User: The target is a threonine/serine exporter family protein from Corynebacterium, possibly just one domain of it.

Target sequence: MADNHVEFAQEANTALRFGMLLLSAGASSYRVIRAVKRCARSLGFDKADALVGFNTISCTFHHGEEFRTVSPRW

Starting antibody Fv, heavy (HC) and light (LC) chains, each numbered sequentially: VH: EVQLQQSGAELVRAGSSVKMSCKASGYTSIFQMNNWVKQRPGQGLEWIGYILLFIDSIKYNEKFKGKTTLTVDKSSSTAYMQLRSLTSEDSAVYFCAREYFDGDDESRTYWGQGTTLTVSS VL: DISMTQGTSSLSARLGDRVTISCRASQDSGDNVNWYQQKPDGTVSLLIYYASNRASGVPSRFSGSGSGTDYSLTISTLEQEDIATYFCQQRYPAARTFGGGTKLEIK

Backbone model:
Amino acid sequence: MADNHVEFAQEANTALRFGMLLLSAGASSYRVIRAVKRCARSLGFDKADALVGFNTISCTFHHGEEFRTVSPRW
Amino acid sequence: EVQLQQSGAELVRAGSSVKMSCKASGYTSIFQMNNWVKQRPGQGLEWIGYILLFIDSIKYNEKFKGKTTLTVDKSSSTAYMQLRSLTSEDSAVYFCAREYFDGDDESRTYWGQGTTLTVSS
Amino acid sequence: DISMTQGTSSLSARLGDRVTISCRASQDSGDNVNWYQQKPDGTVSLLIYYASNRASGVPSRFSGSGSGTDYSLTISTLEQEDIATYFCQQRYPAARTFGGGTKLEIK
Repeated sequence: MADNHVEFAQEANTALRFGMLLLSAGASSYRVIRAVKRCARSLGFDKADALVGFNTISCTFHHGEEFRTVSPRW
Repeated sequence: EVQLQQSGAELVRAGSSVKMSCKASGYTSIFQMNNWVKQRPGQGLEWIGYILLFIDSIKYNEKFKGKTTLTVDKSSSTAYMQLRSLTSEDSAVYFCAREYFDGDDESRTYWGQGTTLTVSS
Repeated sequence: DISMTQGTSSLSARLGDRVTISCRASQDSGDNVNWYQQKPDGTVSLLIYYASNRASGVPSRFSGSGSGTDYSLTISTLEQEDIATYFCQQRYPAARTFGGGTKLEIK
């Protein structure tokens, strides 16, 4: 498996965990979404989208034509 | 207005270990990533790895995985790097570079002054 | 395995000249390329982020451009204080890979 592929999985999980941290701390959906997007850019993604619901979050991370959608185990 | 203060110069014997620090002041945020960078005399910048201060996430340059350990103290916004099994090739200036990602400027990066490590035989 | 190549390690120019420093990435990362300035005393600072955005406090004579694998830093009118070594950096995937640096000197 290429190192870049593994690194993107780790990076996606990191940005997701960051969003979960903010959501659990009571941050607004707007703030959670912005934080995930900014964290994702810092970790090498072209962009990220987040859907924040009641105590839930789902994130889609993009790089070029590829994307990955992740959500917390649960 | 973010300032990074790195620990002082070190002179150590080959084969030993050293731990250096990088403390941020002037702005408190959970949105911090600390990078460590090596520069040998007369040479360029070489990335060692990063560690996020508030999320347990660490990434190493493969060349440094067996050499380095990165840790943080989030209450003081301080990052640490331990180098082990020191050789003369580890003699360099080591910078920390702190990335903040909570402002309108998505890539705010501040640099410490550098810590000079000299490894003697 | 990402690499960043600065084809020129040393460049001489006169005060007032327009100077362009080049950087080539081994892979397209989008615009996730930064430029840093290292002064002769060793201090390092961010100049350009995401290929073309000037960092806060950076003079307008500095500009960045490029896309794909080819990037450049331009100093429109060289000043004495611009004597430094300039590094490009790619932040893709998450690794921070530096170019070899271009040392700028006054002719």

Model: All structures and binding effects here are computed, and none has been tested by experiment.

User: HC Phe101, in CDR-H3, packs against target Phe18, Arg38 and Cys39. How would you characterise binding after HC p.Phe101Tyr?

Model: Predicted binding is greatly impaired. Tyrosine keeps target Arg38 and hydrogen-bonds to Ser42, but leaves Phe18 and Cys39, while CDR-H2 also loses contacts. The added hydroxyl may fit poorly against that hydrophobic patch.

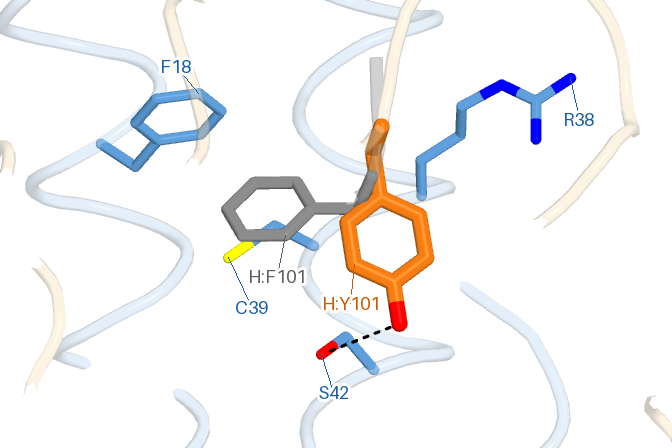
HC p.Phe101Tyr, with the old side chain gray, the new one orange, and target Phe18, Arg38, Cys39 and Ser42 blue. In every panel, a dashed line is a polar contact in that particular model; the text goes by what most predictions agree on, which may be fewer bonds.

User: LC Asn32, in CDR-L1, hydrogen-bonds to the backbone of target Arg41. Is LC p.Asn32Leu tighter, looser or the same?

Model: Looser, by prediction. Leucine rests against target Arg41 and Gly44, but its side chain cannot hydrogen-bond, which probably explains the loss.

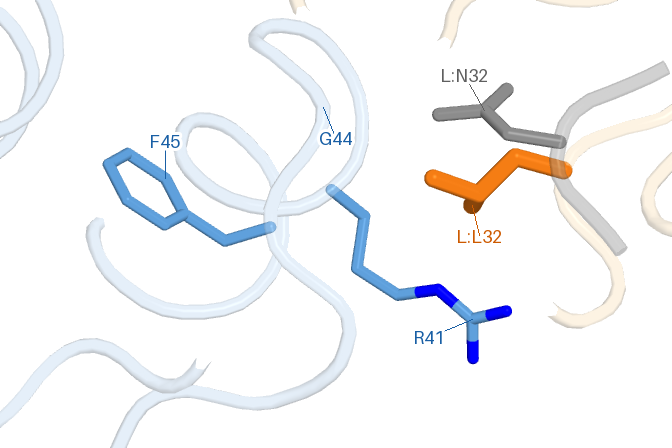
LC p.Asn32Leu beside target Arg41, Gly44 and Phe45.

User: Would HC p.Phe101Ser, removing the ring that meets target Phe18, Arg38 and Cys39, be a step backward?

Model: No, the prediction is more like standing still, and the incumbent remains. Serine hydrogen-bonds to target Ser42 and, through its backbone, to Arg38, while HC Phe31 and HC Met33 gain packing. A small polar residue apparently allows compensation that bulky tyrosine does not.

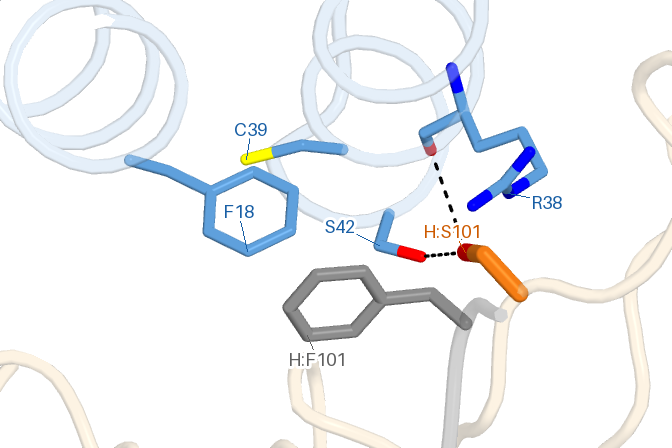
HC p.Phe101Ser with target Phe18, Arg38, Cys39 and Ser42.

User: HC Tyr50, in CDR-H2, lies against target Leu43. Does the binder attach better after HC p.Tyr50Thr?

Model: No, it is expected to attach far less well. The mutant cannot be placed reliably on the target, so its contacts are unknown. Threonine may be too short to replace the ring.

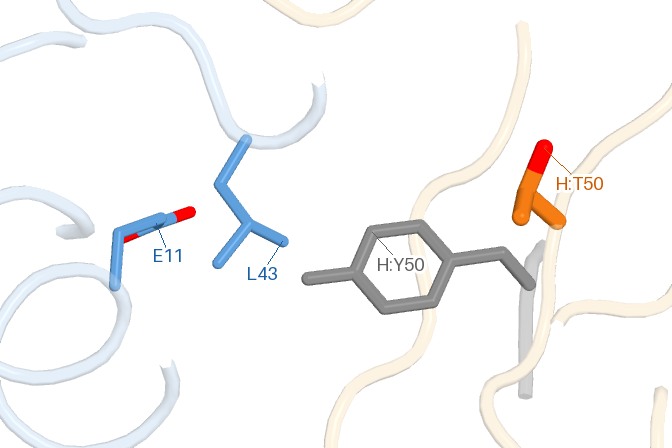
HC p.Tyr50Thr near target Glu11 and Leu43.

User: LC Ala94, in CDR-L3, touches target Glu11 and Leu43. Is LC p.Ala94Gly worth keeping?

Model: Yes, predicted binding improves, making this the incumbent. Glycine only grazes the target, but HC Met33 now packs against target Ser42 and Leu43, and HC Tyr50 hydrogen-bonds to Glu11. Removing the methyl may let these neighbours settle closer, outweighing a few lost heavy-chain contacts.

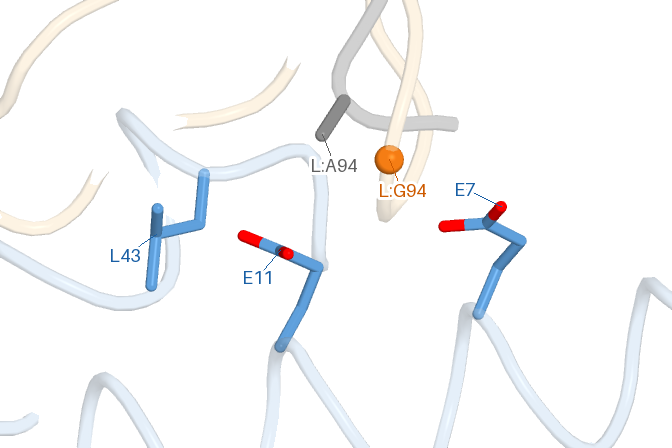
LC p.Ala94Gly with target Glu7, Glu11 and Leu43.

User: HC Phe54, in CDR-H2, contacts target Phe18 and Leu22. What does HC p.Phe54Leu do to binding?

Model: It improves modelled binding and joins the glycine in the incumbent. Leucine covers target Phe18 and Leu21, and HC Leu52 also reaches Phe18. A smaller hydrophobic side chain may nest better against this helix.

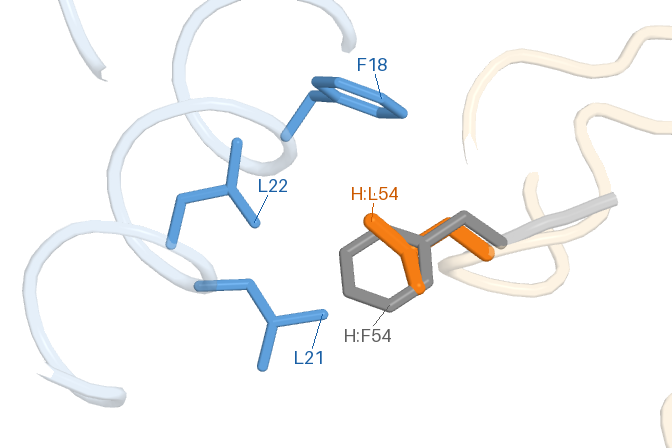
HC p.Phe54Leu against target Phe18, Leu21 and Leu22.

User: HC Met33 touches target Ser42 and Leu43, HC Tyr50 meets Glu11 and Leu43, and HC Ile55 covers Arg17, Phe18 and Leu21. What is the verdict on HC p.Met33Ser, p.Tyr50Ile and p.Ile55Trp together?

Model: Much looser in the prediction, with no dependable binding arrangement. Losing the tyrosine is a suspect, given the threonine mutant, but the three changes cannot be separated.

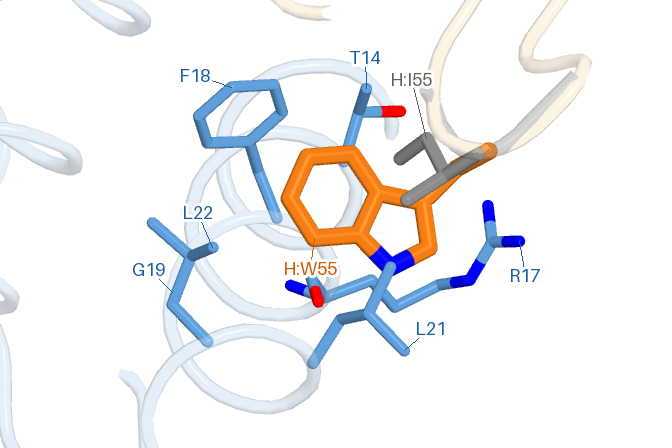
HC p.Ile55Trp laid onto the earlier design's pose, near target Arg17, Phe18 and Leu21.

User: HC Phe31, in CDR-H1, packs against target Phe18 and Ala35, HC Leu54 against Phe18 and Leu21, and HC Ser57 hydrogen-bonds to Thr14. Would combining HC p.Phe31His, p.Leu54Met and p.Ser57Gln set the binder back?

Model: No, it is a predicted step forward, and all three enter the incumbent. Histidine touches target Leu22, methionine spans Phe18, Leu21 and Leu22, and glutamine packs against Thr14 while hydrogen-bonding to Arg17. Longer, flexible side chains may follow the helix better, though no single change can take the credit.

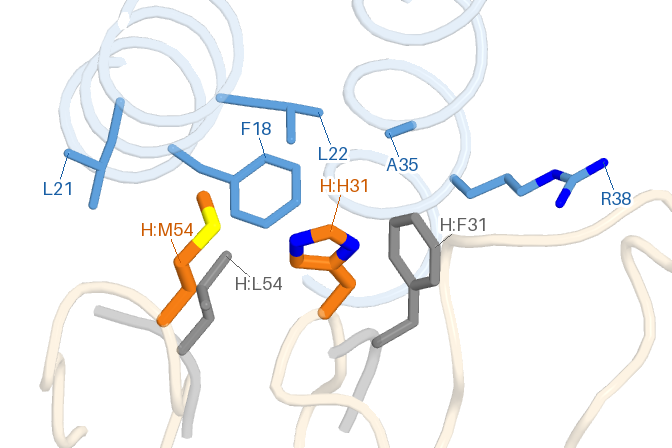
HC p.Leu54Met and p.Phe31His with target Phe18, Leu21, Leu22 and Ala35.

User: HC Glu106 packs against target Arg38 and forms a salt bridge with Arg41. LC Gly30 grazes target Asp46, His63 and Gly64, and LC Asn32 bonds to the Arg41 and Phe45 backbones. Is attachment better with HC p.Glu106Arg, LC p.Gly30Tyr and LC p.Asn32Arg?

Model: No, computed attachment is far weaker. LC Arg32 pairs with target Asp46 and LC Tyr30 touches Gly64, but HC Arg106 holds no lasting contact. Reversing a charge beside two target arginines is a plausible cause, though it is not isolated.

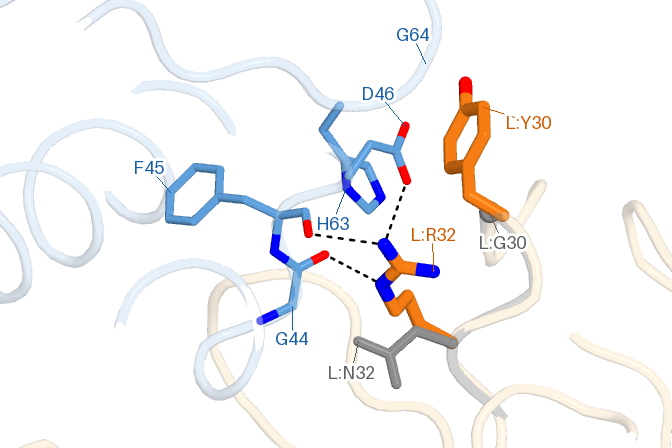
LC p.Asn32Arg and p.Gly30Tyr near target Gly44, Asp46 and Gly64, with the old binder laid onto the new pose.

User: LC Pro93, in CDR-L3, packs against target Phe8, Glu11, Gly44, Phe45 and His63. Is LC p.Pro93Leu worth adopting?

Model: Not especially; predicted binding barely changes, so proline stays. Leucine keeps all those partners and adds target Glu7, suggesting it fills the site comparably.

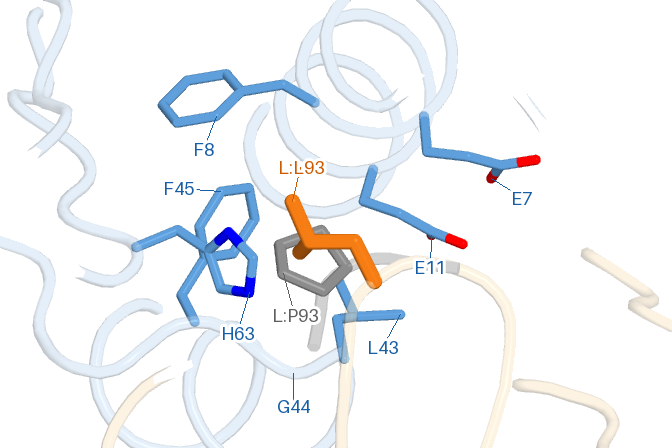
LC p.Pro93Leu among target Glu7, Phe8, Glu11, Phe45 and His63.

User: LC Gly30 skims target Asp46, His63 and Gly64, LC Arg91 brushes Arg41, Ser42, Gly44 and His63, and LC Pro93 fills the site just described. Characterise LC p.Gly30His, p.Arg91His and p.Pro93Gln together.

Model: Modelled binding is severely impaired. LC His30 makes little contact, LC His91 bonds to the target Arg41 and Ser42 backbones, and LC Gln93 bonds to Glu7 but keeps only Phe8 from proline's packing. HC Met33 and HC Tyr50 lose contacts too. The new hydrogen bonds apparently cannot compensate, though blame is unresolved.

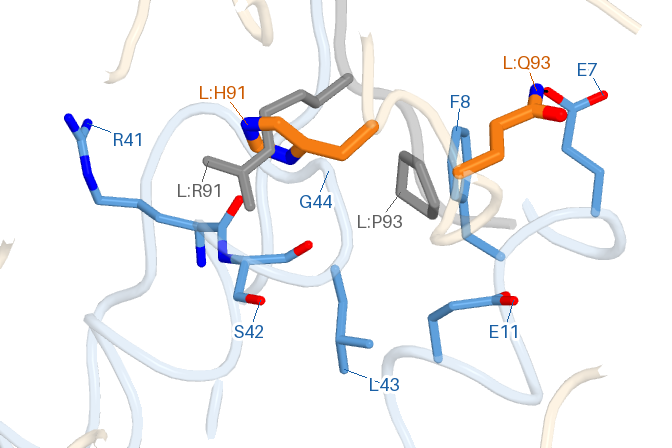
LC p.Pro93Gln and p.Arg91His with target Glu7, Phe8, Arg41 and Ser42.

User: What about LC p.Pro93Val alone, at that site between target Phe8, Phe45 and His63: tighter, looser or the same?

Model: The model says looser. Valine only brushes target Glu7 and His63, and HC Met33 loses its packing. Since leucine is tolerated, shape seems to matter: branching close to the backbone may suit this loop poorly.

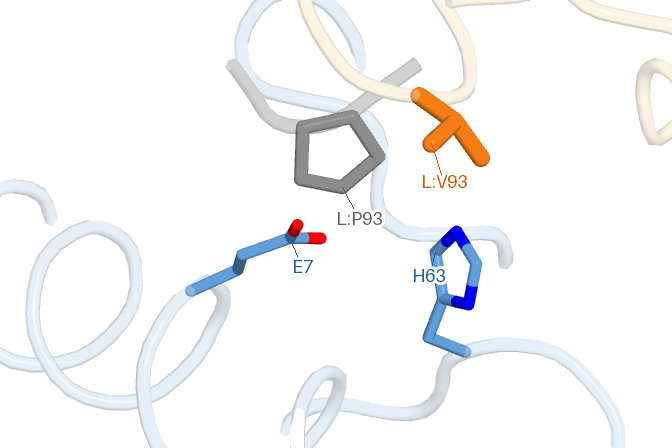
LC p.Pro93Val near target Glu7 and His63, with the old binder laid onto the new pose.

User: HC Tyr50 hydrogen-bonds to target Glu11 and packs against Glu11 and Leu43. Would HC p.Tyr50Asn be a step backward?

Model: Yes, predicted binding worsens sharply. Asparagine makes no stable contact with the target. As with threonine, polarity without the ring's reach appears insufficient.

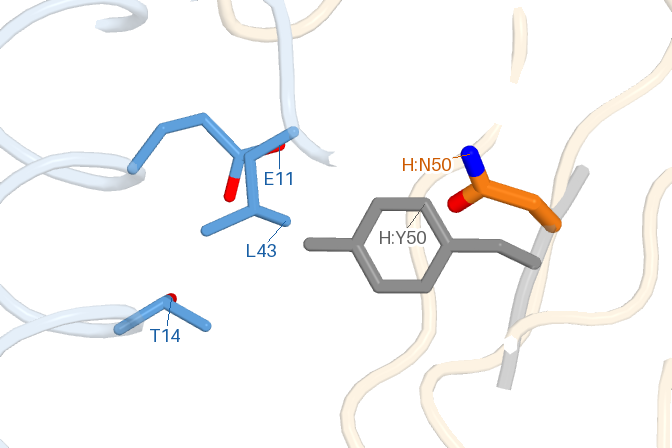
HC p.Tyr50Asn with target Glu11, Thr14 and Leu43.

User: LC Tyr50, in CDR-L2, packs against target Arg41 and Asp46 and bonds to the Asp46 backbone. Does LC p.Tyr50His attach better?

Model: No, it is expected to attach about as before, and the incumbent stands. Histidine loses target Arg41 but preserves both Asp46 interactions, which may be enough, even with LC Asp31 now near that like-charged residue.

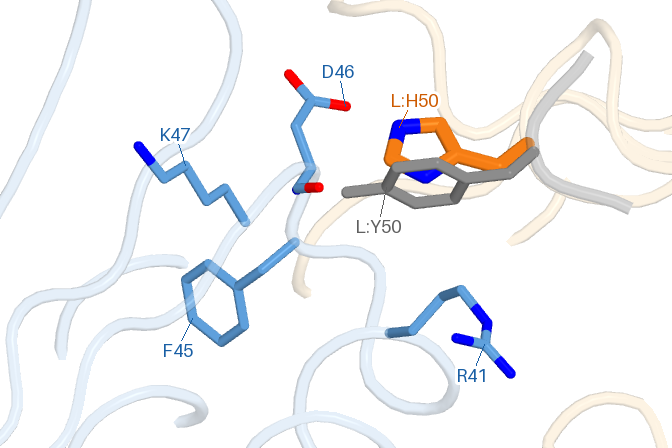
LC p.Tyr50His beside target Arg41 and Asp46.

User: HC Leu52 touches target Cys39, HC Met54 covers Phe18, Leu21 and Leu22, and LC Tyr92 meets Asn4 and His63. Are HC p.Leu52Val, HC p.Met54Lys and LC p.Tyr92Thr worth keeping as a set?

Model: No, computed binding declines. Valine loses target Cys39, lysine loses Leu22, and threonine loses Asn4. Thinner packing and a charge on a hydrophobic patch could each contribute.

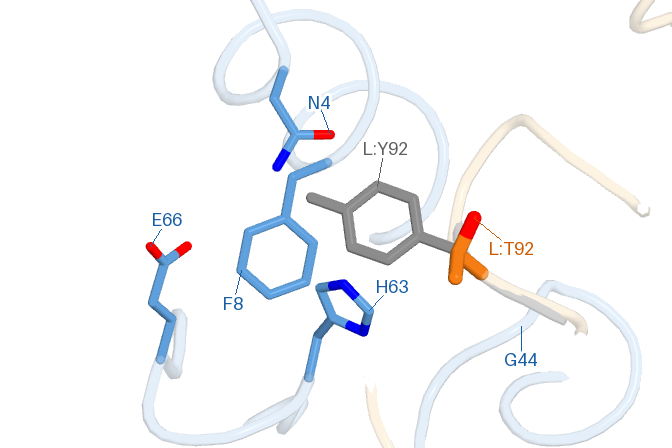
LC p.Tyr92Thr with target Asn4, Phe8 and His63.

User: HC Met33 rests on target Ser42 and Leu43, HC Phe101 contacts Phe18, Ala35, Arg38, Cys39 and Ser42, and LC Gly30 lightly touches Asp46, His63 and Gly64. How does binding fare with HC p.Met33Gly, HC p.Phe101Tyr and LC p.Gly30Tyr?

Model: It is greatly impaired in the prediction. LC Tyr30 packs against target His63 and Gly64, but HC Gly33 keeps no consistent contact and HC Tyr101 retains only Arg38 and Ser42. That echoes the single HC p.Phe101Tyr mutant, although the other changes may add to the loss.

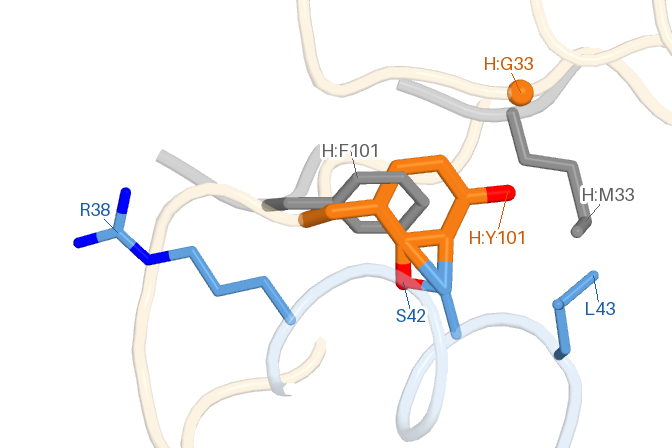
HC p.Phe101Tyr and p.Met33Gly near target Arg38, Ser42 and Leu43, with the old binder laid onto the new pose.

User: Which design is best overall?

Model: The incumbent carrying LC p.Ala94Gly and HC p.Phe31His, p.Phe54Met and p.Ser57Gln. It is predicted to bind far better than the start, with a confidently modelled interface.

Final sequence: VH: EVQLQQSGAELVRAGSSVKMSCKASGYTSIHQMNNWVKQRPGQGLEWIGYILLMIDQIKYNEKFKGKTTLTVDKSSSTAYMQLRSLTSEDSAVYFCAREYFDGDDESRTYWGQGTTLTVSS VL: DISMTQGTSSLSARLGDRVTISCRASQDSGDNVNWYQQKPDGTVSLLIYYASNRASGVPSRFSGSGSGTDYSLTISTLEQEDIATYFCQQRYPGARTFGGGTKLEIK

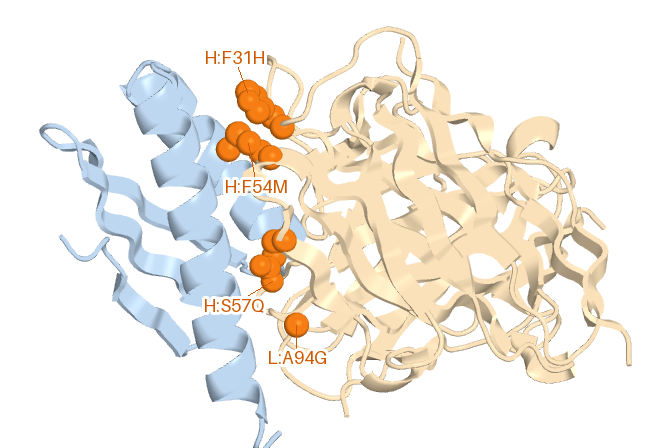
The final complex, with the target pale blue, the binder pale orange and side chains that differ from the start as orange spheres.

User: What does this target want from a binder?

Model: The predictions favor hydrophobic cover over target Phe18, Leu21 and Leu22, with leucine or methionine at HC 54 beside HC Ile55. They strongly favor HC Tyr50 bridging target Glu11 and Leu43, with HC Met33 nearby and a small glycine at LC 94. Proline or leucine suits LC 93, against target Phe8, Phe45 and His63, and phenylalanine or serine suits HC 101, beside Arg38 and Ser42.

Among polar contacts, they favor LC Asn32 bonding to the target backbone, and tyrosine or histidine at LC 50 facing Asp46. Acidic HC Asp104 and HC Glu106 complement target Arg34 and Arg41, though neither is changed alone.

They argue against short side chains at HC 50, tyrosine at HC 101, leucine at LC 32 and valine at LC 93. Positive charge at HC 54 or HC 106 also looks unfavorable, but that evidence comes only from combined changes.